The target was an HTH luxR-type domain-containing protein from Pseudomonas.

Target sequence: MRTALVECLHARGSPLSDRELEVLKWSAMGKTAWEIGQLISISEPTVKFHFSNIYKKLQVTSRAQALSHTISHGWI

Starting nanobody, numbered sequentially rather than by an antibody scheme: EVQLVESGGGLVQPGGSLRLSCTTSTSIFRLYIFGWYRQAPGKQRELVASIFEEDYIDYADSMKGRFTISRDNARNTVFLEMNNLTTEDTAVYYCNADEIDEDGDMTQYWGQGTQVTVSS

Backbone model:
């Protein structure tokens, strides 16, 4: 129990790609998908595809859940 | 608002192939991220593959090399080609569409599922 709990509290390697983490960092600053696309030179639909992949990897469906998850793990 | 209809399931022998289709009747087909999931008896539903446009494709690691997702925008149809099937691939296969809104929240739409059974 204690060892397993400690392992759960340690940051583990992120399942998210560098691009996915970048998208989340901008989202945490309050940027919309369109604004993120302008900032990193990709289309708004492509930003949304990144959000979808992030949510599937984290098993969440909202931006707030995704941000809470990634912040609690120290990935952003 | 989004209706998804799967077809192409059935009984197939080990080593065989099937092609699943998922058709929508919506004029906003181009805005969705599509995926295939499967659920075997007693198991959790798992992602098989997802696709956005022609270029953005993701596969579960266990499916790589045997399964291919593709789309035909003219027919509003997404496909899953399954090759070298084994009994472990027996499951209900679900088509899924994801919509990401302006707030970054995801809404998911699901088809009814199509049964794939791999048996000798």
């Amino acid at each position: 129990m204690r060892t397993a709990l400690v392992e759960c509290l340690h940051a583990r390697g992120s399942p998210l790609s560098d691009r996915e983490l970048e998208v989340l960092k901008w989202s945490a600053m309050g940027k919309t998908a369109w604004e993120i696309g302008q900032l990193i030179s990709i289309s708004e639909p492509t930003v949304k595809f990144h959000f979808s992949n992030i949510y599937k990897k984290l098993q969440v469906t909202s931006r707030a859940q995704a941000l809470s998850h990634t912040i609690s793990h120290g990935w952003i | 608002e989004v209706q998804l209809v799967e077809s192409g399931g059935g009984l197939v022998q080990p080593g065989g192939s099937l092609r699943l289709s998922c058709t929508t009747s919506t004029s906003i087909f181009r805005l969705y991220i599509f995926g295939w999931y499967r659920q075997a008896p007693g198991k959790q539903r798992e992602l098989v593959a997802s696709i956005f446009e022609e270029d953005y494709i993701d596969y579960a690691d266990s499916m790589k090399g045997r399964f291919t997702i593709s789309r035909d925008n003219a027919r509003n149809t997404v496909f899953l080609e399954m090759n070298n099937l084994t009994t472990e691939d027996t499951a209900v296969y679900y088509c899924n569409a994801d919509e990401i809104d302006e707030d970054g929240d995801m809404t998911q739409y699901w088809g009814q599922g199509t049964q794939v059974t791999v048996s000798s």

All structures and all gains or losses in binding described here were computed predictions, and none was checked by experiment.

The first candidate carried p.Asp105Thr + p.Met106Asn in CDR3, and predicted affinity fell sharply against the starting design. The binder's Asp105 had rested against target Ser62 and hydrogen-bonded to the backbone of Arg63. Its Met106 had lain against target Ser52, Tyr55 and Thr61, with a backbone-to-backbone hydrogen bond to Thr61. The candidate could not be placed reliably on the target, and the loss could not be assigned to either mutation alone.

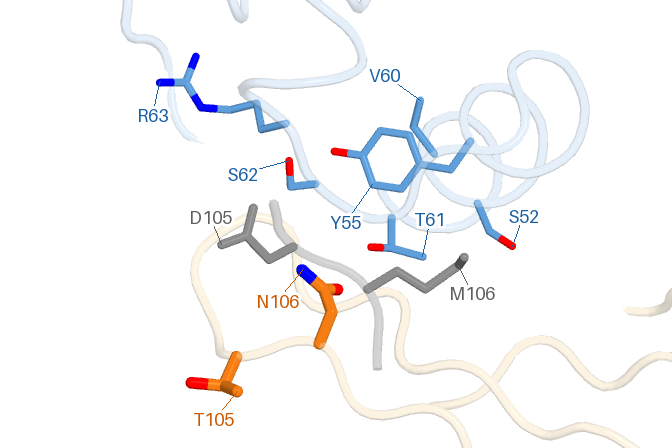
p.Asp105Thr + p.Met106Asn laid onto the earlier pose near target Ser52, Tyr55, Thr61, Ser62 and Arg63, with old side chains gray, new ones orange and target residues blue. Throughout, dashed lines are the polar contacts of just the one model drawn; the description keeps to bonds found in a majority of the models.

The pair p.Tyr56Phe + p.Gly104Pro was strongly disfavored by the calculation. In the parent sequence, meaning the best design so far, Tyr56 of CDR2 touched target Thr46 and Phe49, and the backbone of Gly104 in CDR3 hydrogen-bonded to target Tyr55. No dependable pose emerged for the candidate. Proline restricts the backbone and lacks an amide hydrogen, so it may have disrupted the loop, although the loss of the tyrosine hydroxyl was not tested separately.

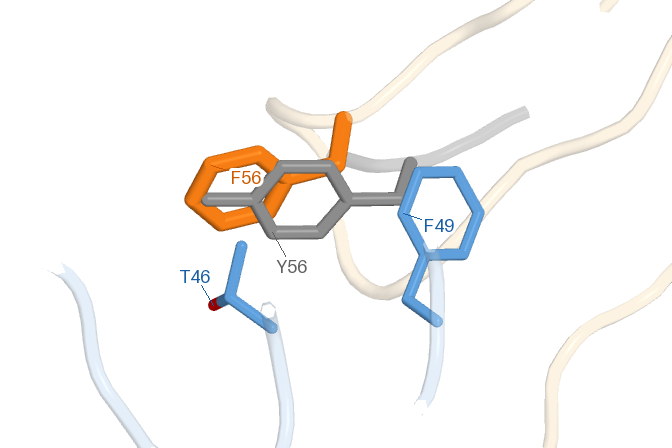
p.Tyr56Phe beside target Thr46 and Phe49.

With p.Glu53Asp in CDR2, predicted binding was improved. Neither the glutamate nor the shorter aspartate held a steady contact with the target, but the binder's Ile33 gained one with target Lys48. Any benefit was probably indirect, perhaps a small adjustment of the neighboring loops. This candidate became the parent sequence.

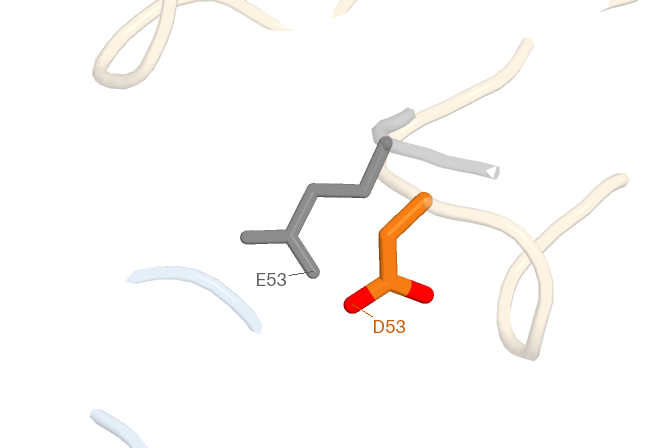
p.Glu53Asp, with no target residue near enough to be drawn.

Introducing p.Gln108Pro in CDR3 decreased predicted affinity. The glutamine had only grazed target Lys56, and the proline made no lasting contact, while the binder's Met106 gained a contact with that lysine. These small shifts did not explain the decrease, and the mutation was not kept.

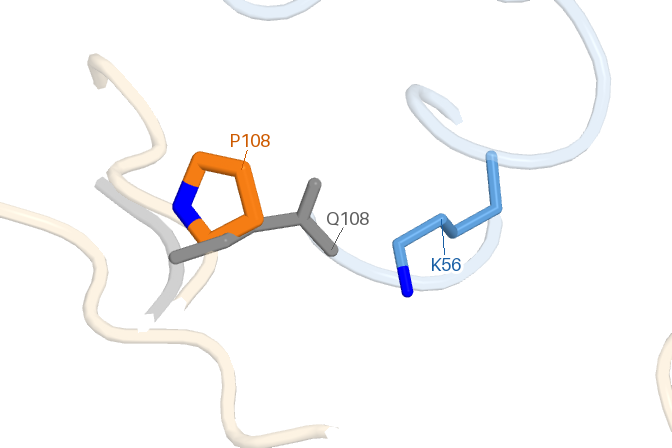
p.Gln108Pro near target Lys56.

The single mutation p.Met106Ser ranked far lower than the parent sequence. Methionine had stretched across target Ser52, Tyr55 and Thr61, whereas the serine candidate had no trustworthy placement. Serine could in principle have made the same backbone hydrogen bond to Thr61, so the result suggested that the long, nonpolar side chain helped hold CDR3 against the target.

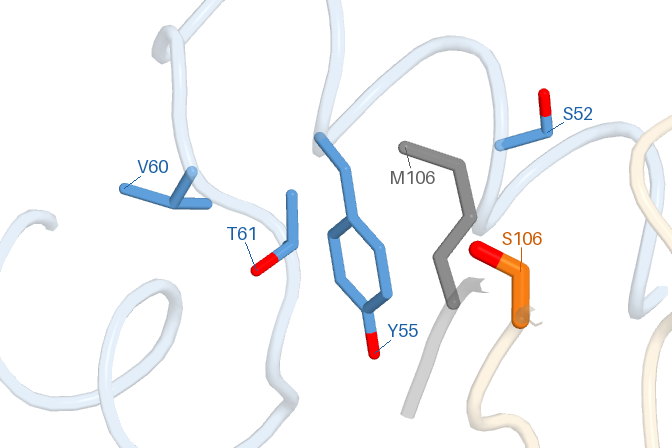
p.Met106Ser laid onto the earlier pose, with target Ser52, Tyr55, Val60 and Thr61.

Predicted binding was reduced by p.Ile51Met in CDR2. Both side chains merely brushed target Phe49, but the binder's Ile33 lost its contact with target Lys48. Replacing a branched residue with a more flexible one may have altered how the nearby loops were supported.

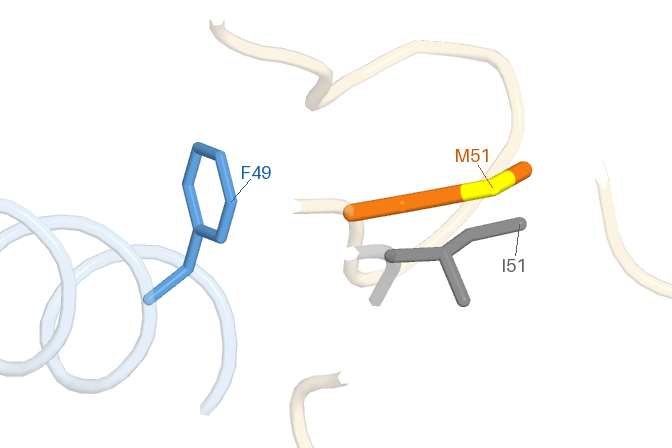
p.Ile51Met near target Phe49.

For p.Ile33Val in CDR1, predicted affinity fell. Isoleucine had reached target Lys48, Phe49 and Ser52, while valine kept Phe49 and Ser52 but missed Lys48. Valine is one carbon smaller, and the extra reach of isoleucine plausibly filled this patch better.

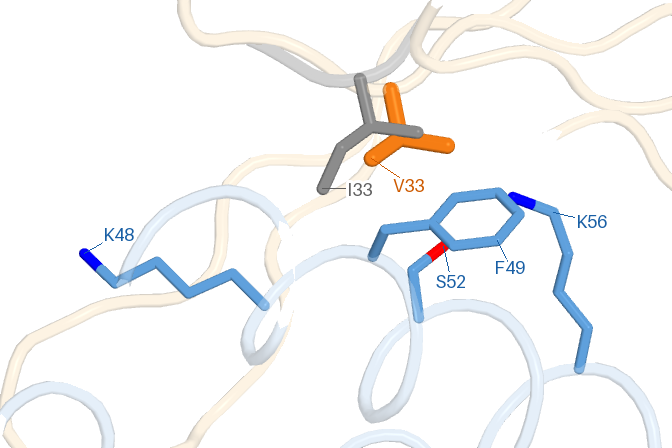
p.Ile33Val among target Lys48, Phe49, Ser52 and Lys56.

Combining p.Asp103Glu + p.Asp105Leu + p.Met106Ile in CDR3 caused a large drop in predicted affinity. The binder's Asp103 had been only marginally in touch with target Arg63, but Asp105 and Met106 had engaged the stretch from Thr61 to Arg63. The calculation found no convincing arrangement for the candidate. Leucine cannot form side-chain hydrogen bonds, and isoleucine is shorter and more branched than methionine, so either could have contributed.

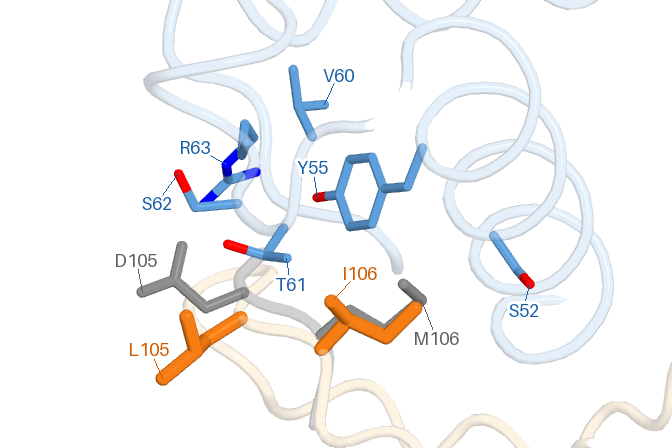
p.Asp105Leu and p.Met106Ile near target Ser52, Tyr55, Thr61, Ser62 and Arg63.

The CDR2 pair p.Phe52Met + p.Asp58Asn was favored by the calculation. The binder's Met52 kept the contacts that phenylalanine had made with target Pro45 and Phe49, and added Thr46. Its Asn58 settled against target Asn53, which the aspartate had only skimmed, and its Asp98 gained packing against target Ser52. A flexible methionine and an uncharged amide may have fitted this helical surface more closely, though their contributions were not separated. Both were carried forward in the new parent sequence.

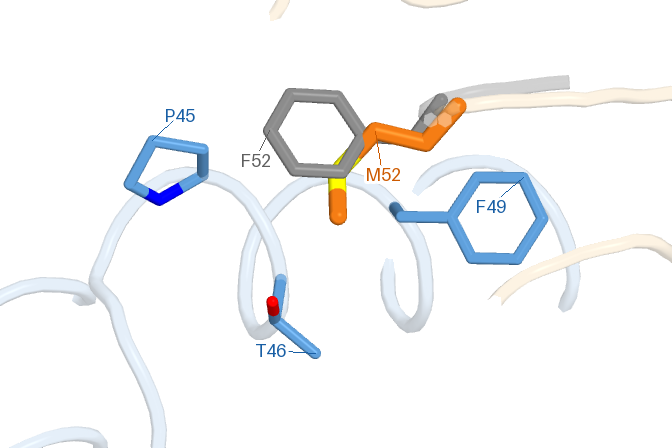
p.Phe52Met with target Pro45, Thr46 and Phe49.

Predicted binding was greatly reduced with p.Tyr56Trp + p.Met106Arg. The binder's Trp56 still met target Thr46 and Phe49. Its Arg106 kept Tyr55 and hydrogen-bonded to the backbone of target Val60, but lost Ser52 and Thr61 and brought a positive charge close to target Lys56. The pose shifted, with the binder's Asp105 leaving Ser62 and Arg63 and its Met52 leaving Thr46. Charge repulsion was a plausible cause, although the bulkier tryptophan could also have played a part.

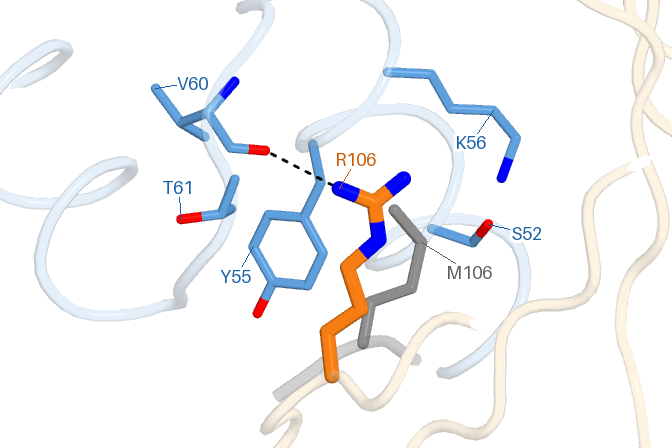
p.Met106Arg with target Ser52, Tyr55, Lys56, Val60 and Thr61.

The candidate bearing p.Tyr32Leu + p.Phe52Met's replacement p.Met52Tyr + p.Asp55Arg ranked much lower. The binder's Tyr32 in CDR1 had leaned on target Pro45, a contact that leucine did not sustain. In CDR2, Tyr52 kept target Pro45 and Phe49 but not Thr46, and position 55 had no steady contact before or after its charge was reversed. The binder's Asp98 and Met106 also lost their packing against target Ser52. Aromatic rings often sit well on proline, so losing Tyr32 may have mattered, but it was not tested alone.

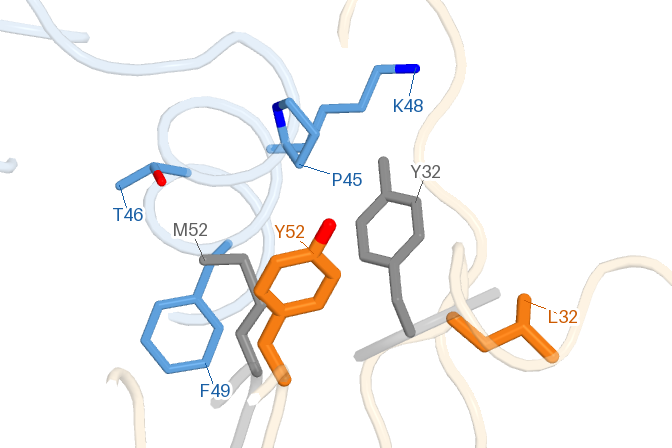
p.Tyr32Leu and p.Met52Tyr near target Pro45, Thr46, Lys48 and Phe49.

Predicted affinity rose with p.Ile51Glu + p.Tyr56Asn + p.Gln108Pro. The binder's Asn56 stayed against target Thr46 and Phe49 and added a hydrogen bond to Thr46, a good match between a small amide and a hydroxyl-bearing residue. Its Pro108 now rested on target Thr61, while Glu51 remained at the fringe of target Phe49. Elsewhere, the binder's framework Tyr37 and CDR3 Asn96 formed hydrogen bonds to target Lys56, and its Asn58 met Phe49. In exchange, binder Leu47 left Lys56, Met52 left Thr46, and Ser50 lost its hydrogen bond to target Asn53. The new polar contacts may have outweighed these losses, but no single mutation could be credited, and Pro108 alone had been disfavored in an earlier parent sequence. All three were carried forward.

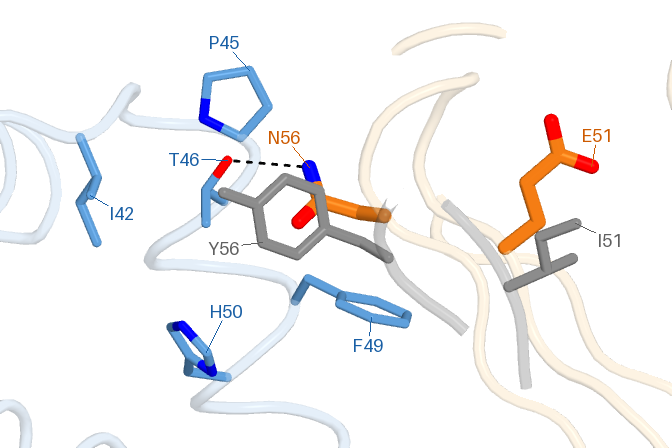
p.Ile51Glu and p.Tyr56Asn near target Ile42, Pro45, Thr46, Phe49 and His50.

With p.Glu51Tyr + p.Asp53Asn + p.Asn96Met, predicted affinity decreased steeply. The binder's position 51 stayed peripheral to target Phe49, and position 53 lost a faint contact with target Pro45. The clearest change was around target Lys56, where Met96 offered only packing in place of the asparagine's hydrogen bond and the bond from binder Tyr37 also disappeared. The binder's Leu47 returned to the lysine, but its Met106 lost both Lys56 and Ser52. This suggested that the lysine was better served by polar partners, with the caveat that the CDR2 mutations came along too.

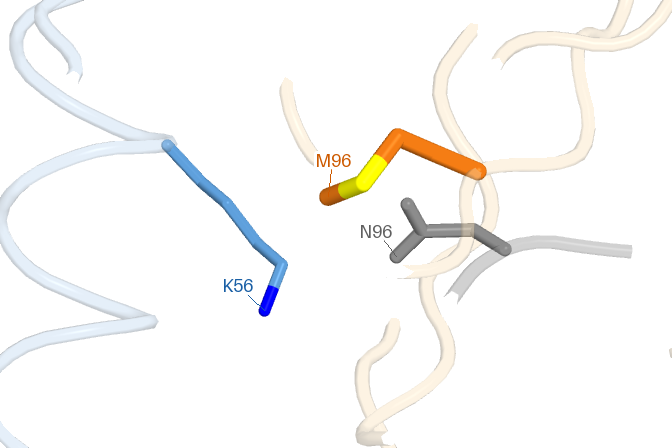
p.Asn96Met beside target Lys56.

On its own, p.Ile100Arg in CDR3 was heavily disfavored by the calculation. Isoleucine had nestled against target Lys48, Phe51 and Tyr55 while its backbone hydrogen-bonded to Lys48. The arginine candidate yielded no credible pose. A long, positively charged side chain was probably a poor fit for a site lined by aromatic rings and a lysine.

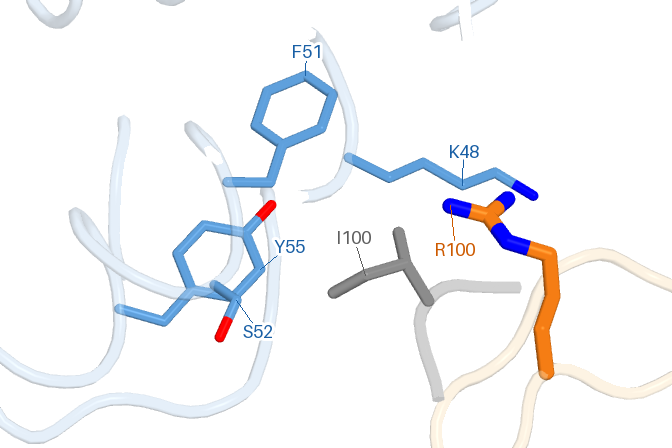
p.Ile100Arg laid onto the earlier pose, with target Lys48, Phe51, Ser52 and Tyr55.

Tested by itself, p.Met52Tyr left predicted binding essentially unchanged. Tyrosine covered target Pro45 and Phe49 as methionine had, and a contact with target Ser52 passed from the binder's Ile33 to its Ile100. This implied that the earlier steep loss involving Tyr52 owed more to the accompanying mutations, although the parent sequence had changed in between. Methionine was retained.

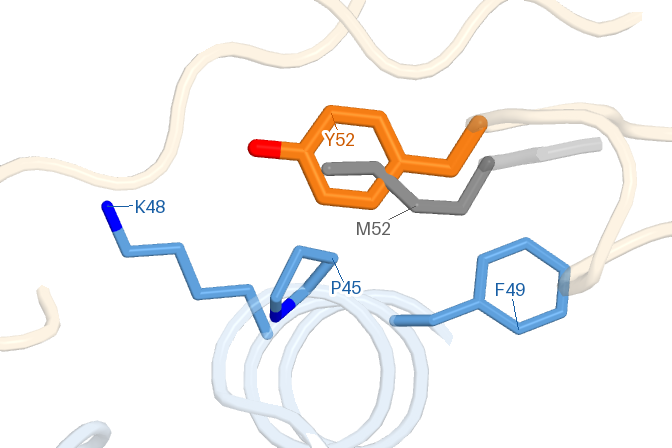
p.Met52Tyr with target Pro45, Lys48 and Phe49.

The p.Pro108Ile candidate ranked about level with the parent sequence. Isoleucine kept the contact with target Thr61 and also reached target Lys56, with no clear predicted benefit. The proline ring therefore seemed unnecessary here, but the parent sequence stayed as it was.

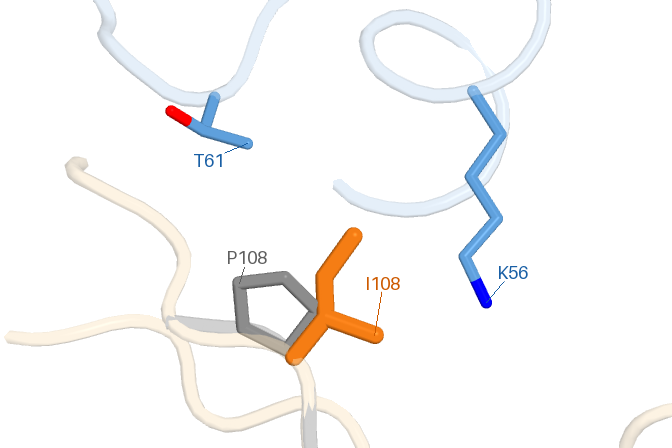
p.Pro108Ile with target Lys56 and Thr61.

The best design overall carried p.Ile51Glu + p.Phe52Met + p.Glu53Asp + p.Tyr56Asn + p.Asp58Asn + p.Gln108Pro. It ranked far higher than the starting nanobody, and its interface was predicted with confidence.

Final sequence: EVQLVESGGGLVQPGGSLRLSCTTSTSIFRLYIFGWYRQAPGKQRELVASEMDEDNINYADSMKGRFTISRDNARNTVFLEMNNLTTEDTAVYYCNADEIDEDGDMTPYWGQGTQVTVSS

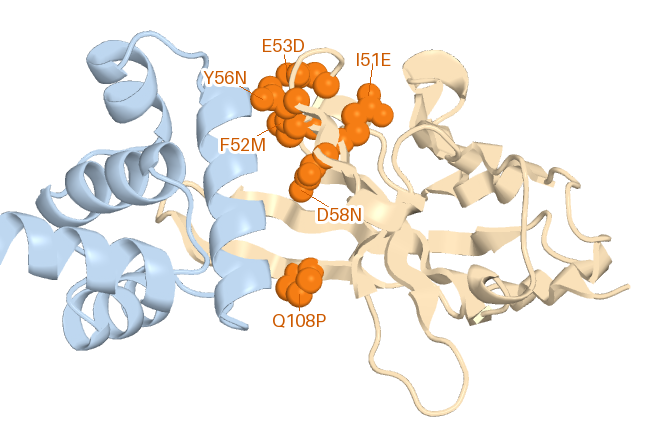
The whole final complex, with the target pale blue, the binder pale orange and the side chains that differ from the start shown as orange spheres.

Against this target, the predictions favored preserving the core of CDR3. That meant a hydrophobic Ile100 against target Lys48, Phe51 and Tyr55, and a long, uncharged Met106 across Ser52, Tyr55, Lys56 and Thr61. The binder's Gly104 and Asp105, hydrogen-bonded to target Tyr55 and the Arg63 backbone respectively, also looked worth keeping, though they were changed only in combinations. Target Lys56 appeared to prefer polar and acidic partners, receiving hydrogen bonds from binder Tyr37 and Asn96 and a salt bridge from Asp98, which also bonded to target Ser52.

Around target Pro45, Thr46 and Phe49, the calculations favored isoleucine over valine at binder position 33 and accepted methionine or tyrosine at 52. The best design placed small amides at 56 and 58, with Asn56 hydrogen-bonded to Thr46, and proline or isoleucine served equally at 108 against target Thr61. The predictions argued against shortening binder residues 33 or 106 and against arginine at 100 beside target Lys48. Less certainly, they also discouraged arginine at 106, proline at 104 and a nonpolar replacement for Asn96.